Interviewer: What is the target?

Designer: It is bL21, a protein of the large subunit of the bacterial ribosome.

Interviewer: And the site?

Designer: It is mostly strands with an adjoining bit of loop, offering exposed backbone and small uncharged side chains flanked by lysines and glutamates.

Interviewer: The target sequence is: MTKYALVETGGKQYKFEAGKTYKIEKIAAEVGAEVVFDKILSLHNEENADFGTPYIQKAKIKATIVEQFKDKKIKIIKFKRRKHHLKTQGHRQLLTKIKVNTIEVK

The starting binder is a nanobody, numbered sequentially rather than by an antibody scheme: EVQLVESGGGVVQPGGSLRLSCVASRIDISLYFMAWYRQTPGNQRDWLATIMTDGRKGYADSVKGRFTVSRDNAKNTVYLQMNSLRPEDTALYYCRDSDNDYWGQGTLVTVSS

Folding the sequences together gives this model.
């Protein structure tokens, strides 16, 4: 039985376990919709790990979108003396909260 | 074994309403995200609506404002109220336990004059 999977999405890697929720890079879909992840780098159970080259064939992860957010803006560190400025660190980070429902392996 | 049994499908005229039911056995639906999908011949199943364990609901744009998902945990039943039906709503409608990936057999809805 697969305990967790390493998954690539939105240019990042995540460790997903069935039944758990995660904040990830935004996925453009409605709250309640199913999302399927098929870029699975590895699958892990208690004894073994299977690794893809680069992705595992015939495996997919099904999840449900539970929330869409715009994250809070990062506070600007402000130096207001004369001409010293720090730029705003990063833009609003767009995030999606998902619940991982199943990890399916053929 | 888990069973999800849909009912309430039928033939209605455009602009009409139907209420679909999905009775579950051998699972407690209060513990799971429950969803409705529909399928036309030759196409994939399309997601319509989900009701989450905390009661929050989500809808596909194509049905938002016309369809309402709900559940009665005491009866272990999920509902889909469908109003203002259109010919393009004609499909086989499925209930799903999204957390365990169980599906019902479907109930047919036909919207036709």
């Amino acid at each position: 039985m697969t305990k967790y999977a390493l998954v690539e999405t939105g240019g990042k890697q995540y460790k997903f376990e069935a039944g758990k929720t995660y904040k990830i890079e935004k996925i453009a879909a409605e709250v309640g919709a199913e999302v399927v992840f098929d870029k699975i780098l590895s699958l892990h159970n208690e004894e073994n790990a299977d690794f893809g080259t680069p992705y595992i064939q015939k495996a997919k992860i099904k999840a449900t979108i539970v929330e869409q957010f715009k994250d809070k803006k990062i506070k600007i560190i402000k130096f207001k003396r004369r001409k010293h400025h720090l730029k705003t660190q990063g833009h609003r980070q767009l995030l999606t909260k998902i619940k991982v429902n199943t990890i399916e392996v053929k | 074994e888990v069973q999800l049994v849909e009912s309430g499908g039928g033939v209605v005229q455009p602009g009409g309403s139907l209420r679909l039911s999905c009775v579950a056995s051998r699972i407690d639906i209060s513990l799971y995200f429950m969803a409705w999908y529909r399928q036309t011949p030759g196409n994939q199943r399309d997601w319509l609506a989900t009701i989450m364990t905390d009661g929050r609901k989500g809808y596909a744009d194509s049905v938002k404002g016309r369809f309402t998902v709900s559940r009665d945990n005491a009866k272990n039943t999920v509902y889909l109220q469908m109003n203002s039906l259109r010919p393009e709503d004609t499909a086989l409608y499925y209930c799903r336990d999204s957390d365990n990936d169980y599906w019902g057999q479907g109930t047919l809805v036909t919207v036709s004059s």

How are substitutions judged?

Designer: Each trial is compared with the best design so far, called the reference. All structures and binding effects here come from computer prediction, not laboratory measurement.

Interviewer: The first trial is D101E in the binder's CDR3. D101 forms a salt bridge with target K62, near the like-charged target E104. How does the substitution rate?

Designer: Harmful to binding, most likely. E101 keeps the bridge and packs against K62, but remains near E104. The contacts don't clearly explain the loss.

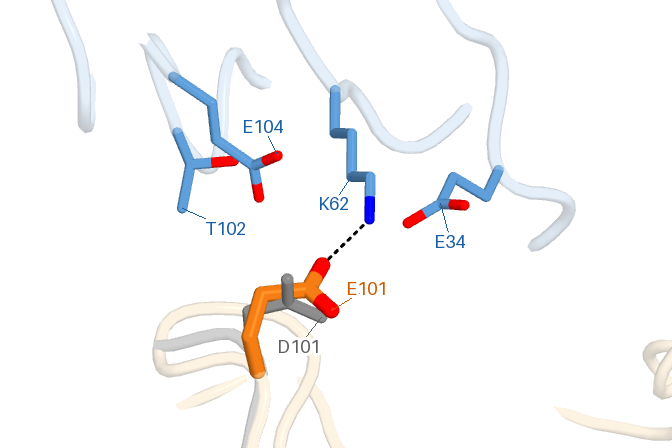
D101E beside target E34, K62, T102 and E104, with old side chains gray, new ones orange and target residues blue. These views use one predicted model apiece and draw its polar contacts as dashes; some don't hold up in repeat predictions, and the text doesn't count them.

Interviewer: Next come F33N in CDR1 and M52W in CDR2. F33 rests on target T64, V66 and K99, and M52 on target V31 and V66. Do they raise, lower or preserve binding?

Designer: They lower predicted binding sharply, leaving no reliable placement for the binder. Losing a nonpolar ring or adding a bulky one could each be responsible.

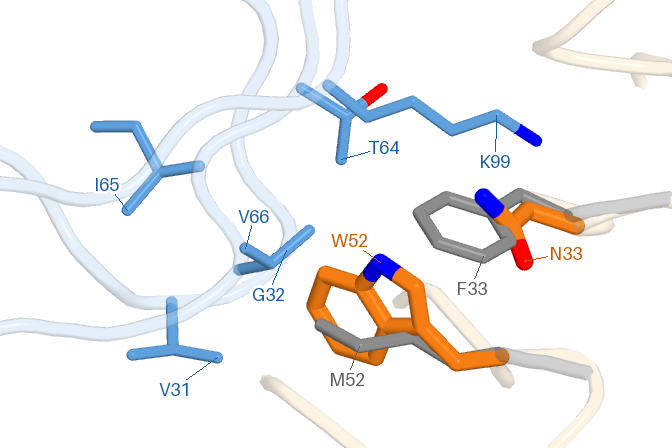
F33N and M52W overlaid on the reference pose, near target V31, T64, V66 and K99.

Interviewer: F33G alone removes that ring from target T64, V66 and K99. Is it better, worse or the same?

Designer: Much worse in the prediction, with no dependable binding arrangement. Glycine has no side chain to cover that patch, so the phenylalanine's packing probably matters greatly.

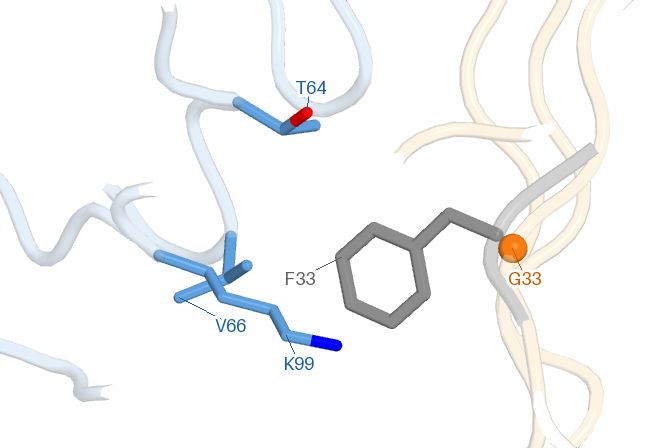
F33G overlaid on the reference pose, facing target T64, V66 and K99.

Interviewer: Now T50R in CDR2 joins D99N in CDR3. T50 touches target G32 and hydrogen-bonds to its backbone. D99 forms a salt bridge with target K99 and a hydrogen bond with target N101. Does the pair strengthen binding?

Designer: No, predicted binding gets far weaker and the pose becomes uncertain. Arginine may crowd the backbone, while asparagine gives up a charge. This trial cannot separate the two.

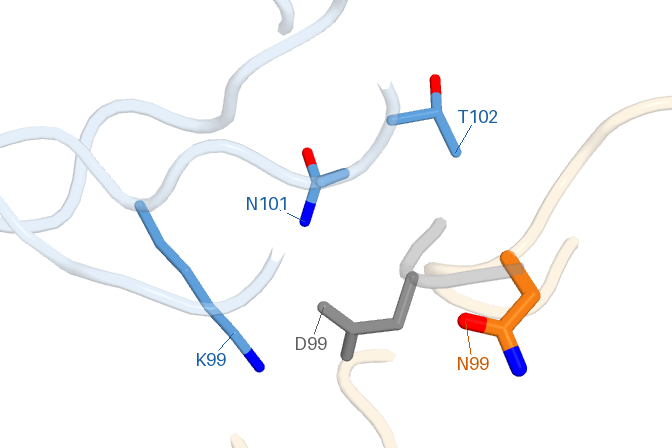
D99N overlaid on the reference pose, near target K99, N101 and T102.

Interviewer: F33Y adds a hydroxyl to the ring on target T64, V66 and K99, while D101Y replaces the partner of target K62. Is that a gain in affinity?

Designer: No, computed affinity drops steeply, and no clear complex emerges. The hydroxyl may fit poorly, or the lost salt bridge may be the problem.

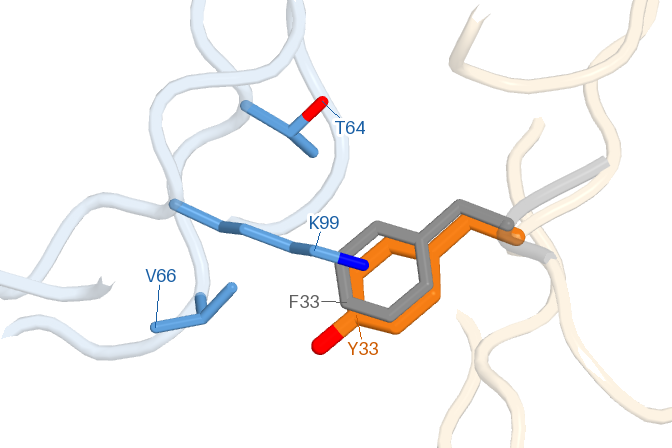
F33Y overlaid on the reference pose, against target T64, V66 and K99.

Interviewer: F33V shrinks the side chain on that same patch, and D99E lengthens the acid meeting target K99 and N101. Do they impair binding?

Designer: Yes, predicted binding is badly impaired, with no trustworthy pose. Both keep their general chemistry, which suggests shape or reach matters at one or both positions.

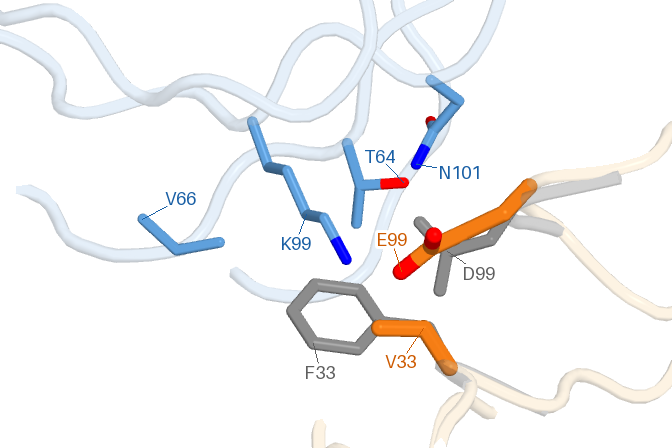
F33V and D99E overlaid on the reference pose, near target T64, V66, K99 and N101.

Interviewer: How would you rate D99N alone, at the position that engages target K99 and N101?

Designer: Very harmful, most likely, and the binder's placement is unresolved. Asparagine is about the same size and can still hydrogen-bond, so the negative charge facing K99 appears to be the key. This substitution could by itself account for the earlier result with T50R.

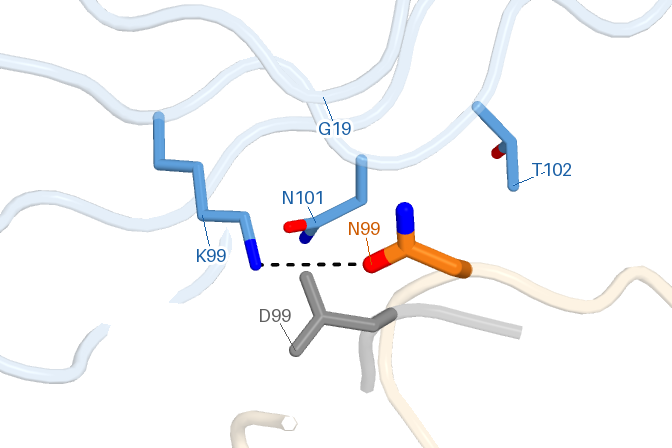
D99N with target G19, K99, N101 and T102.

Interviewer: Next are D28I and M52F. D28, in CDR1, has no stable contact with the target, while M52 lies against target V31 and V66. Does binding rise, fall or hold?

Designer: It rises in the prediction, and this becomes the reference, with both substitutions carried forward. F52 keeps both valines and adds target G32, while I28 makes no lasting contact. A flat ring plausibly covers this shallow surface better, though neither substitution is tried alone.

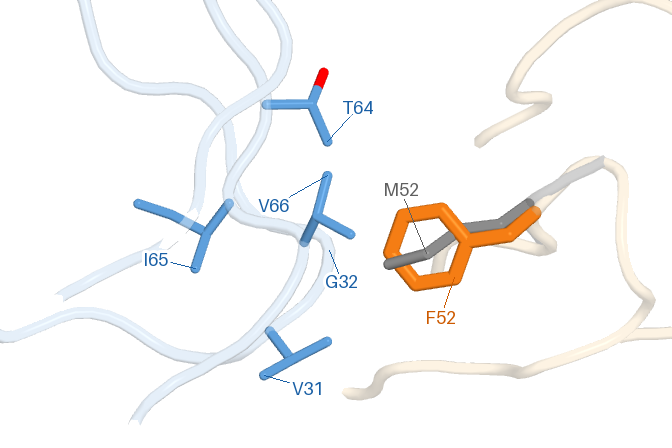
M52F with target V31, G32, T64, I65 and V66.

Interviewer: R56N changes a CDR2 residue that hydrogen-bonds to the backbone of target V66, and D101T changes the partner of target K62. Better, worse or the same?

Designer: Far worse, as modelled, without a settled pose. Asparagine may be too short to reach the backbone, and threonine cannot form a salt bridge. Either could contribute.

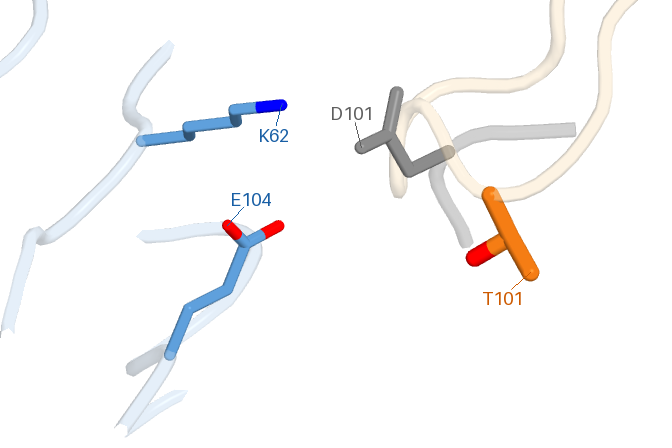
D101T overlaid on the reference pose, near target K62 and E104.

Interviewer: Take F33R with G58M. F33 covers target T64, V66 and K99, while G58 in CDR2 only grazes target V31. Does binding strengthen?

Designer: No, it is predicted to weaken greatly, and the complex is poorly defined. Arginine would bring positive charge near K99, and methionine adds bulk where there may be little room. Their effects remain entangled.

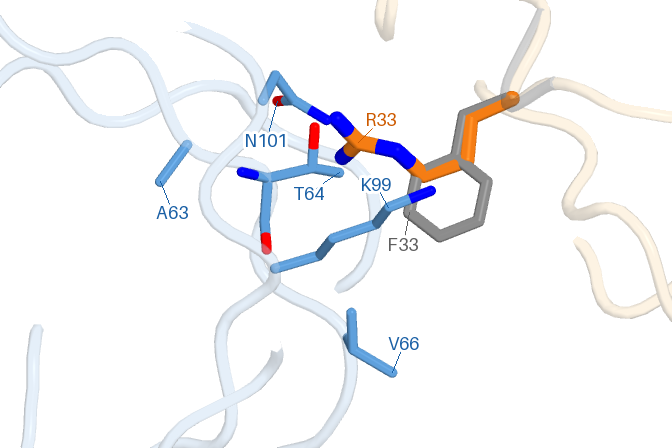
F33R overlaid on the reference pose, among target A63, T64, V66, K99 and N101.

Interviewer: R56W alone replaces the hydrogen-bond partner of the target's V66 backbone. Is it a gain-of-affinity substitution?

Designer: No, it greatly reduces expected affinity, and no convincing pose remains. The rigid ring probably cannot reproduce the reach and hydrogen bonding of arginine.

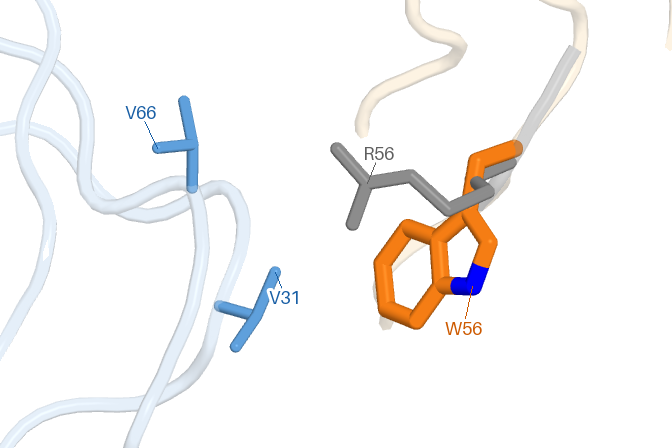
R56W with target V31 and V66.

Interviewer: F52L replaces the ring lying across target V31, G32 and V66. Does it impair binding?

Designer: Yes, severely, according to the prediction. L52 retains V66 but loses V31 and G32. Leucine is hydrophobic too, but apparently cannot span the patch as phenylalanine does, or reach V31 as methionine does.

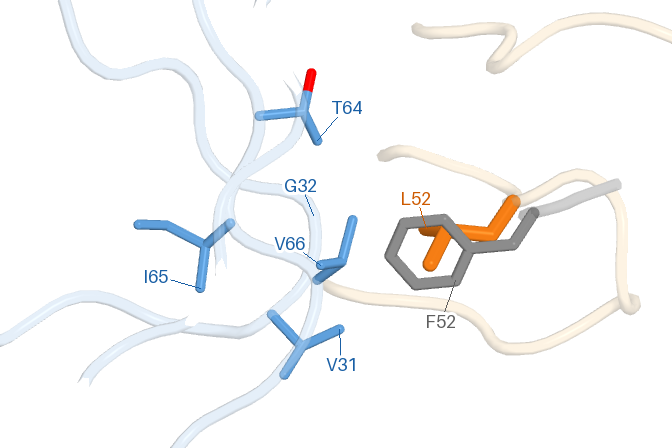
F52L with target V31, G32, T64, I65 and V66.

Interviewer: T50 sits against target G32 and hydrogen-bonds to its backbone. What is your rating of T50L?

Designer: Strongly harmful, most likely, with the binding arrangement left in doubt. Leucine lacks the hydroxyl and takes more space, so this spot seems to suit a small polar side chain.

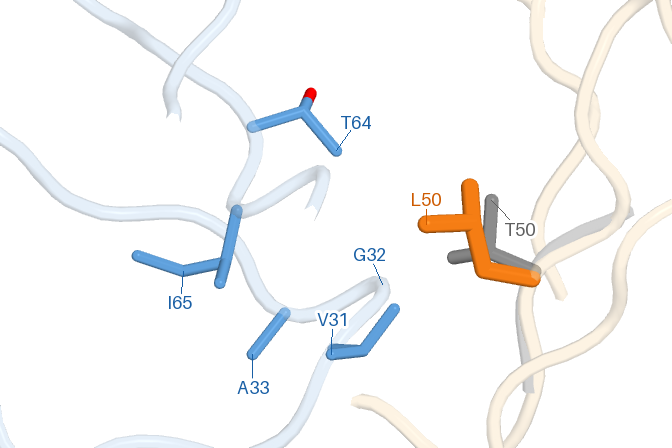
T50L overlaid on the reference pose, near target V31, G32, A33, T64 and I65.

Interviewer: F52I puts isoleucine where the ring meets target V31, G32 and V66. Does that raise, lower or preserve binding?

Designer: It lowers computed binding substantially, and the binder finds no secure position. Like leucine, isoleucine is branched and shorter than methionine or phenylalanine, again suggesting that reach matters.

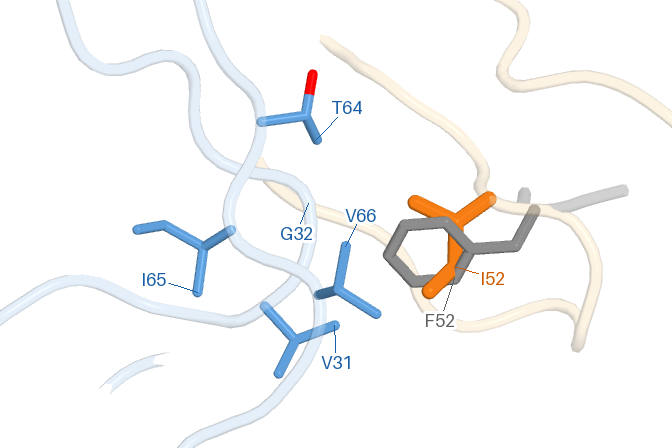
F52I with target V31, G32, T64, I65 and V66.

Interviewer: Now G58Q and S98N. G58 brushes target V31, and S98 in CDR3 lightly touches target T64 and N101. Is this better, worse or the same?

Designer: Much worse by prediction, with no reliable complex. Both side chains grow, so crowding at either position is possible.

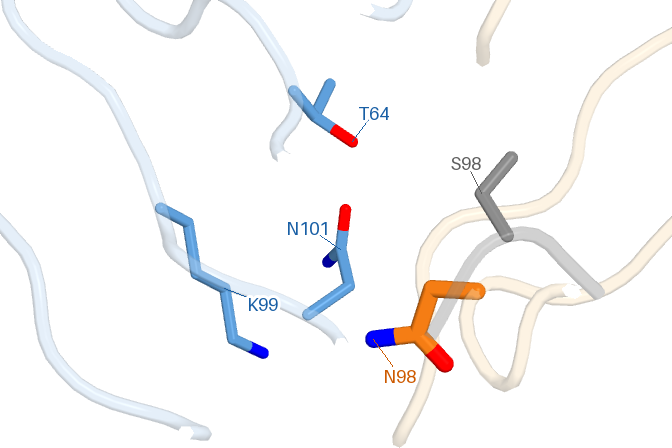
S98N overlaid on the reference pose, near target T64, K99 and N101.

Interviewer: G58S comes with Y59W, also in CDR2. G58 skims target V31, and Y59 makes marginal contact with target E30 and V31. Do they strengthen binding?

Designer: No, predicted binding gets weaker. S58 packs against V31 and hydrogen-bonds to its backbone, while W59 only brushes E30. Binder R56 gains packing on target V66, and binder D61 gains a backbone hydrogen bond with E30. However, binder K64 loses its salt bridge to E30, which may outweigh those additions.

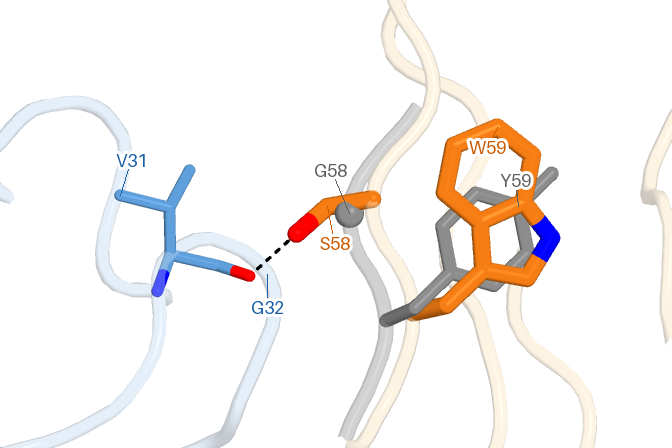
G58S and Y59W with target V31 and G32.

Interviewer: S98D alone puts an acid where serine lightly meets target T64 and N101. Does affinity improve?

Designer: No, modelled affinity falls a long way, and the pose is uncertain. A charge may be hard to accommodate against these uncharged residues, especially beside the binder's own D99.

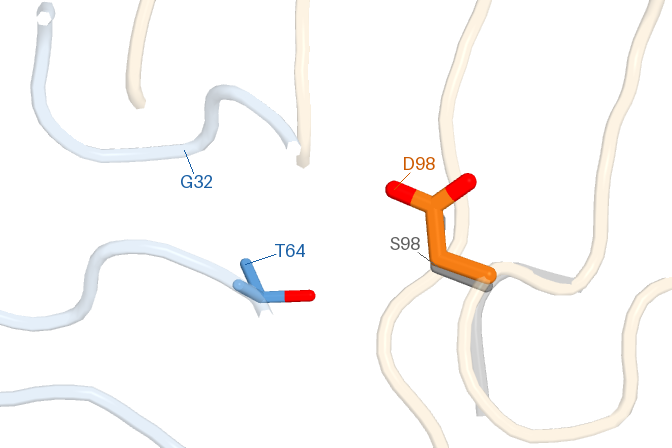
S98D overlaid on the reference pose, near target G32 and T64.

Interviewer: G58A adds a methyl group at the faint contact with target V31, and S98G removes the side chain near target T64 and N101. Is binding impaired?

Designer: Yes, heavily in the prediction, with no well-supported pose. Position 58 may favor glycine's backbone freedom, or glycine at 98 may loosen CDR3. The trial cannot say which.

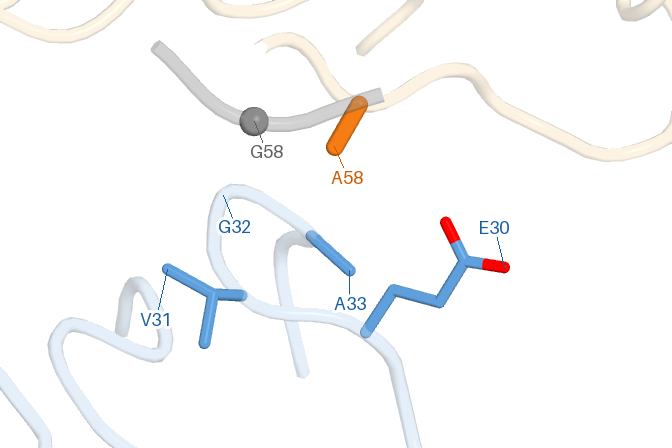
G58A with target E30, V31, G32 and A33.

Interviewer: T53, in CDR2, has no consistent contact with the target. How do you rate T53D?

Designer: Beneficial, most likely, and it becomes the reference. D53 makes no consistent contact either, so the contacts don't explain the gain. An indirect effect on the loop carrying F52 is one possibility.

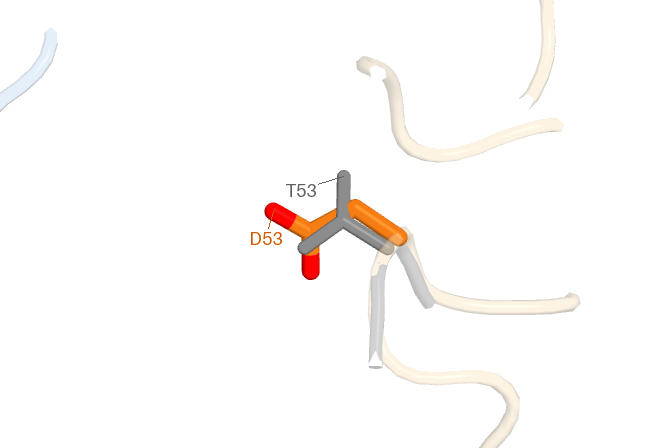
T53D, with no target residue close enough to be drawn.

Interviewer: Which design is best overall?

Designer: The one carrying D28I, M52F and T53D. Its predicted binding is far better than the start's, though confidence in the interface is only moderate. Its sequence is: EVQLVESGGGVVQPGGSLRLSCVASRIIISLYFMAWYRQTPGNQRDWLATIFDDGRKGYADSVKGRFTVSRDNAKNTVYLQMNSLRPEDTALYYCRDSDNDYWGQGTLVTVSS

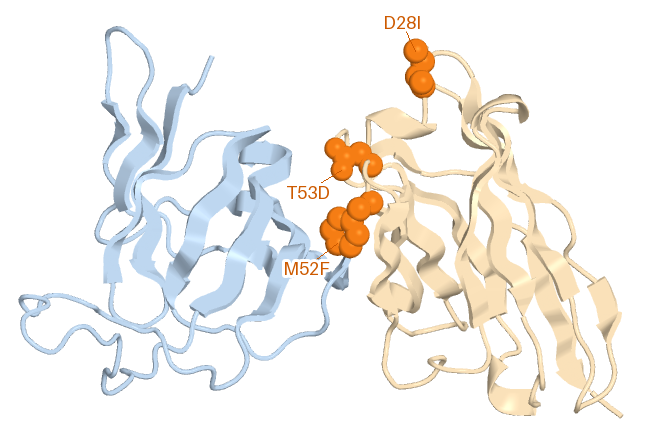
The final complex, with the target pale blue, the binder pale orange and side chains that differ from the start as orange spheres.

Interviewer: So what does this target want from a binder?

Designer: The predictions favor phenylalanines at binder positions 33 and 52, covering target T64, V66 and K99 on one hand and V31, G32 and V66 on the other. They favor small, polar T50 bonding to the target's G32 backbone and long R56 reaching the V66 backbone. Aspartates are preferred at binder 99 and 101, opposite target K99 and K62.

The modelled interface also includes framework W47, lying along target E30 to A33, and salt bridges from binder K64 to target E30 and binder R96 to target E34, though none of those binder residues is varied.

The predictions argue against stripping the ring from binder 33, using leucine or isoleucine at 52, placing bulky hydrophobic residues at 50 or 56, adding an acid at 98, neutralizing D99 or lengthening D101. Glycine remains the cautious choice at 58, although it is only ever changed alongside another residue.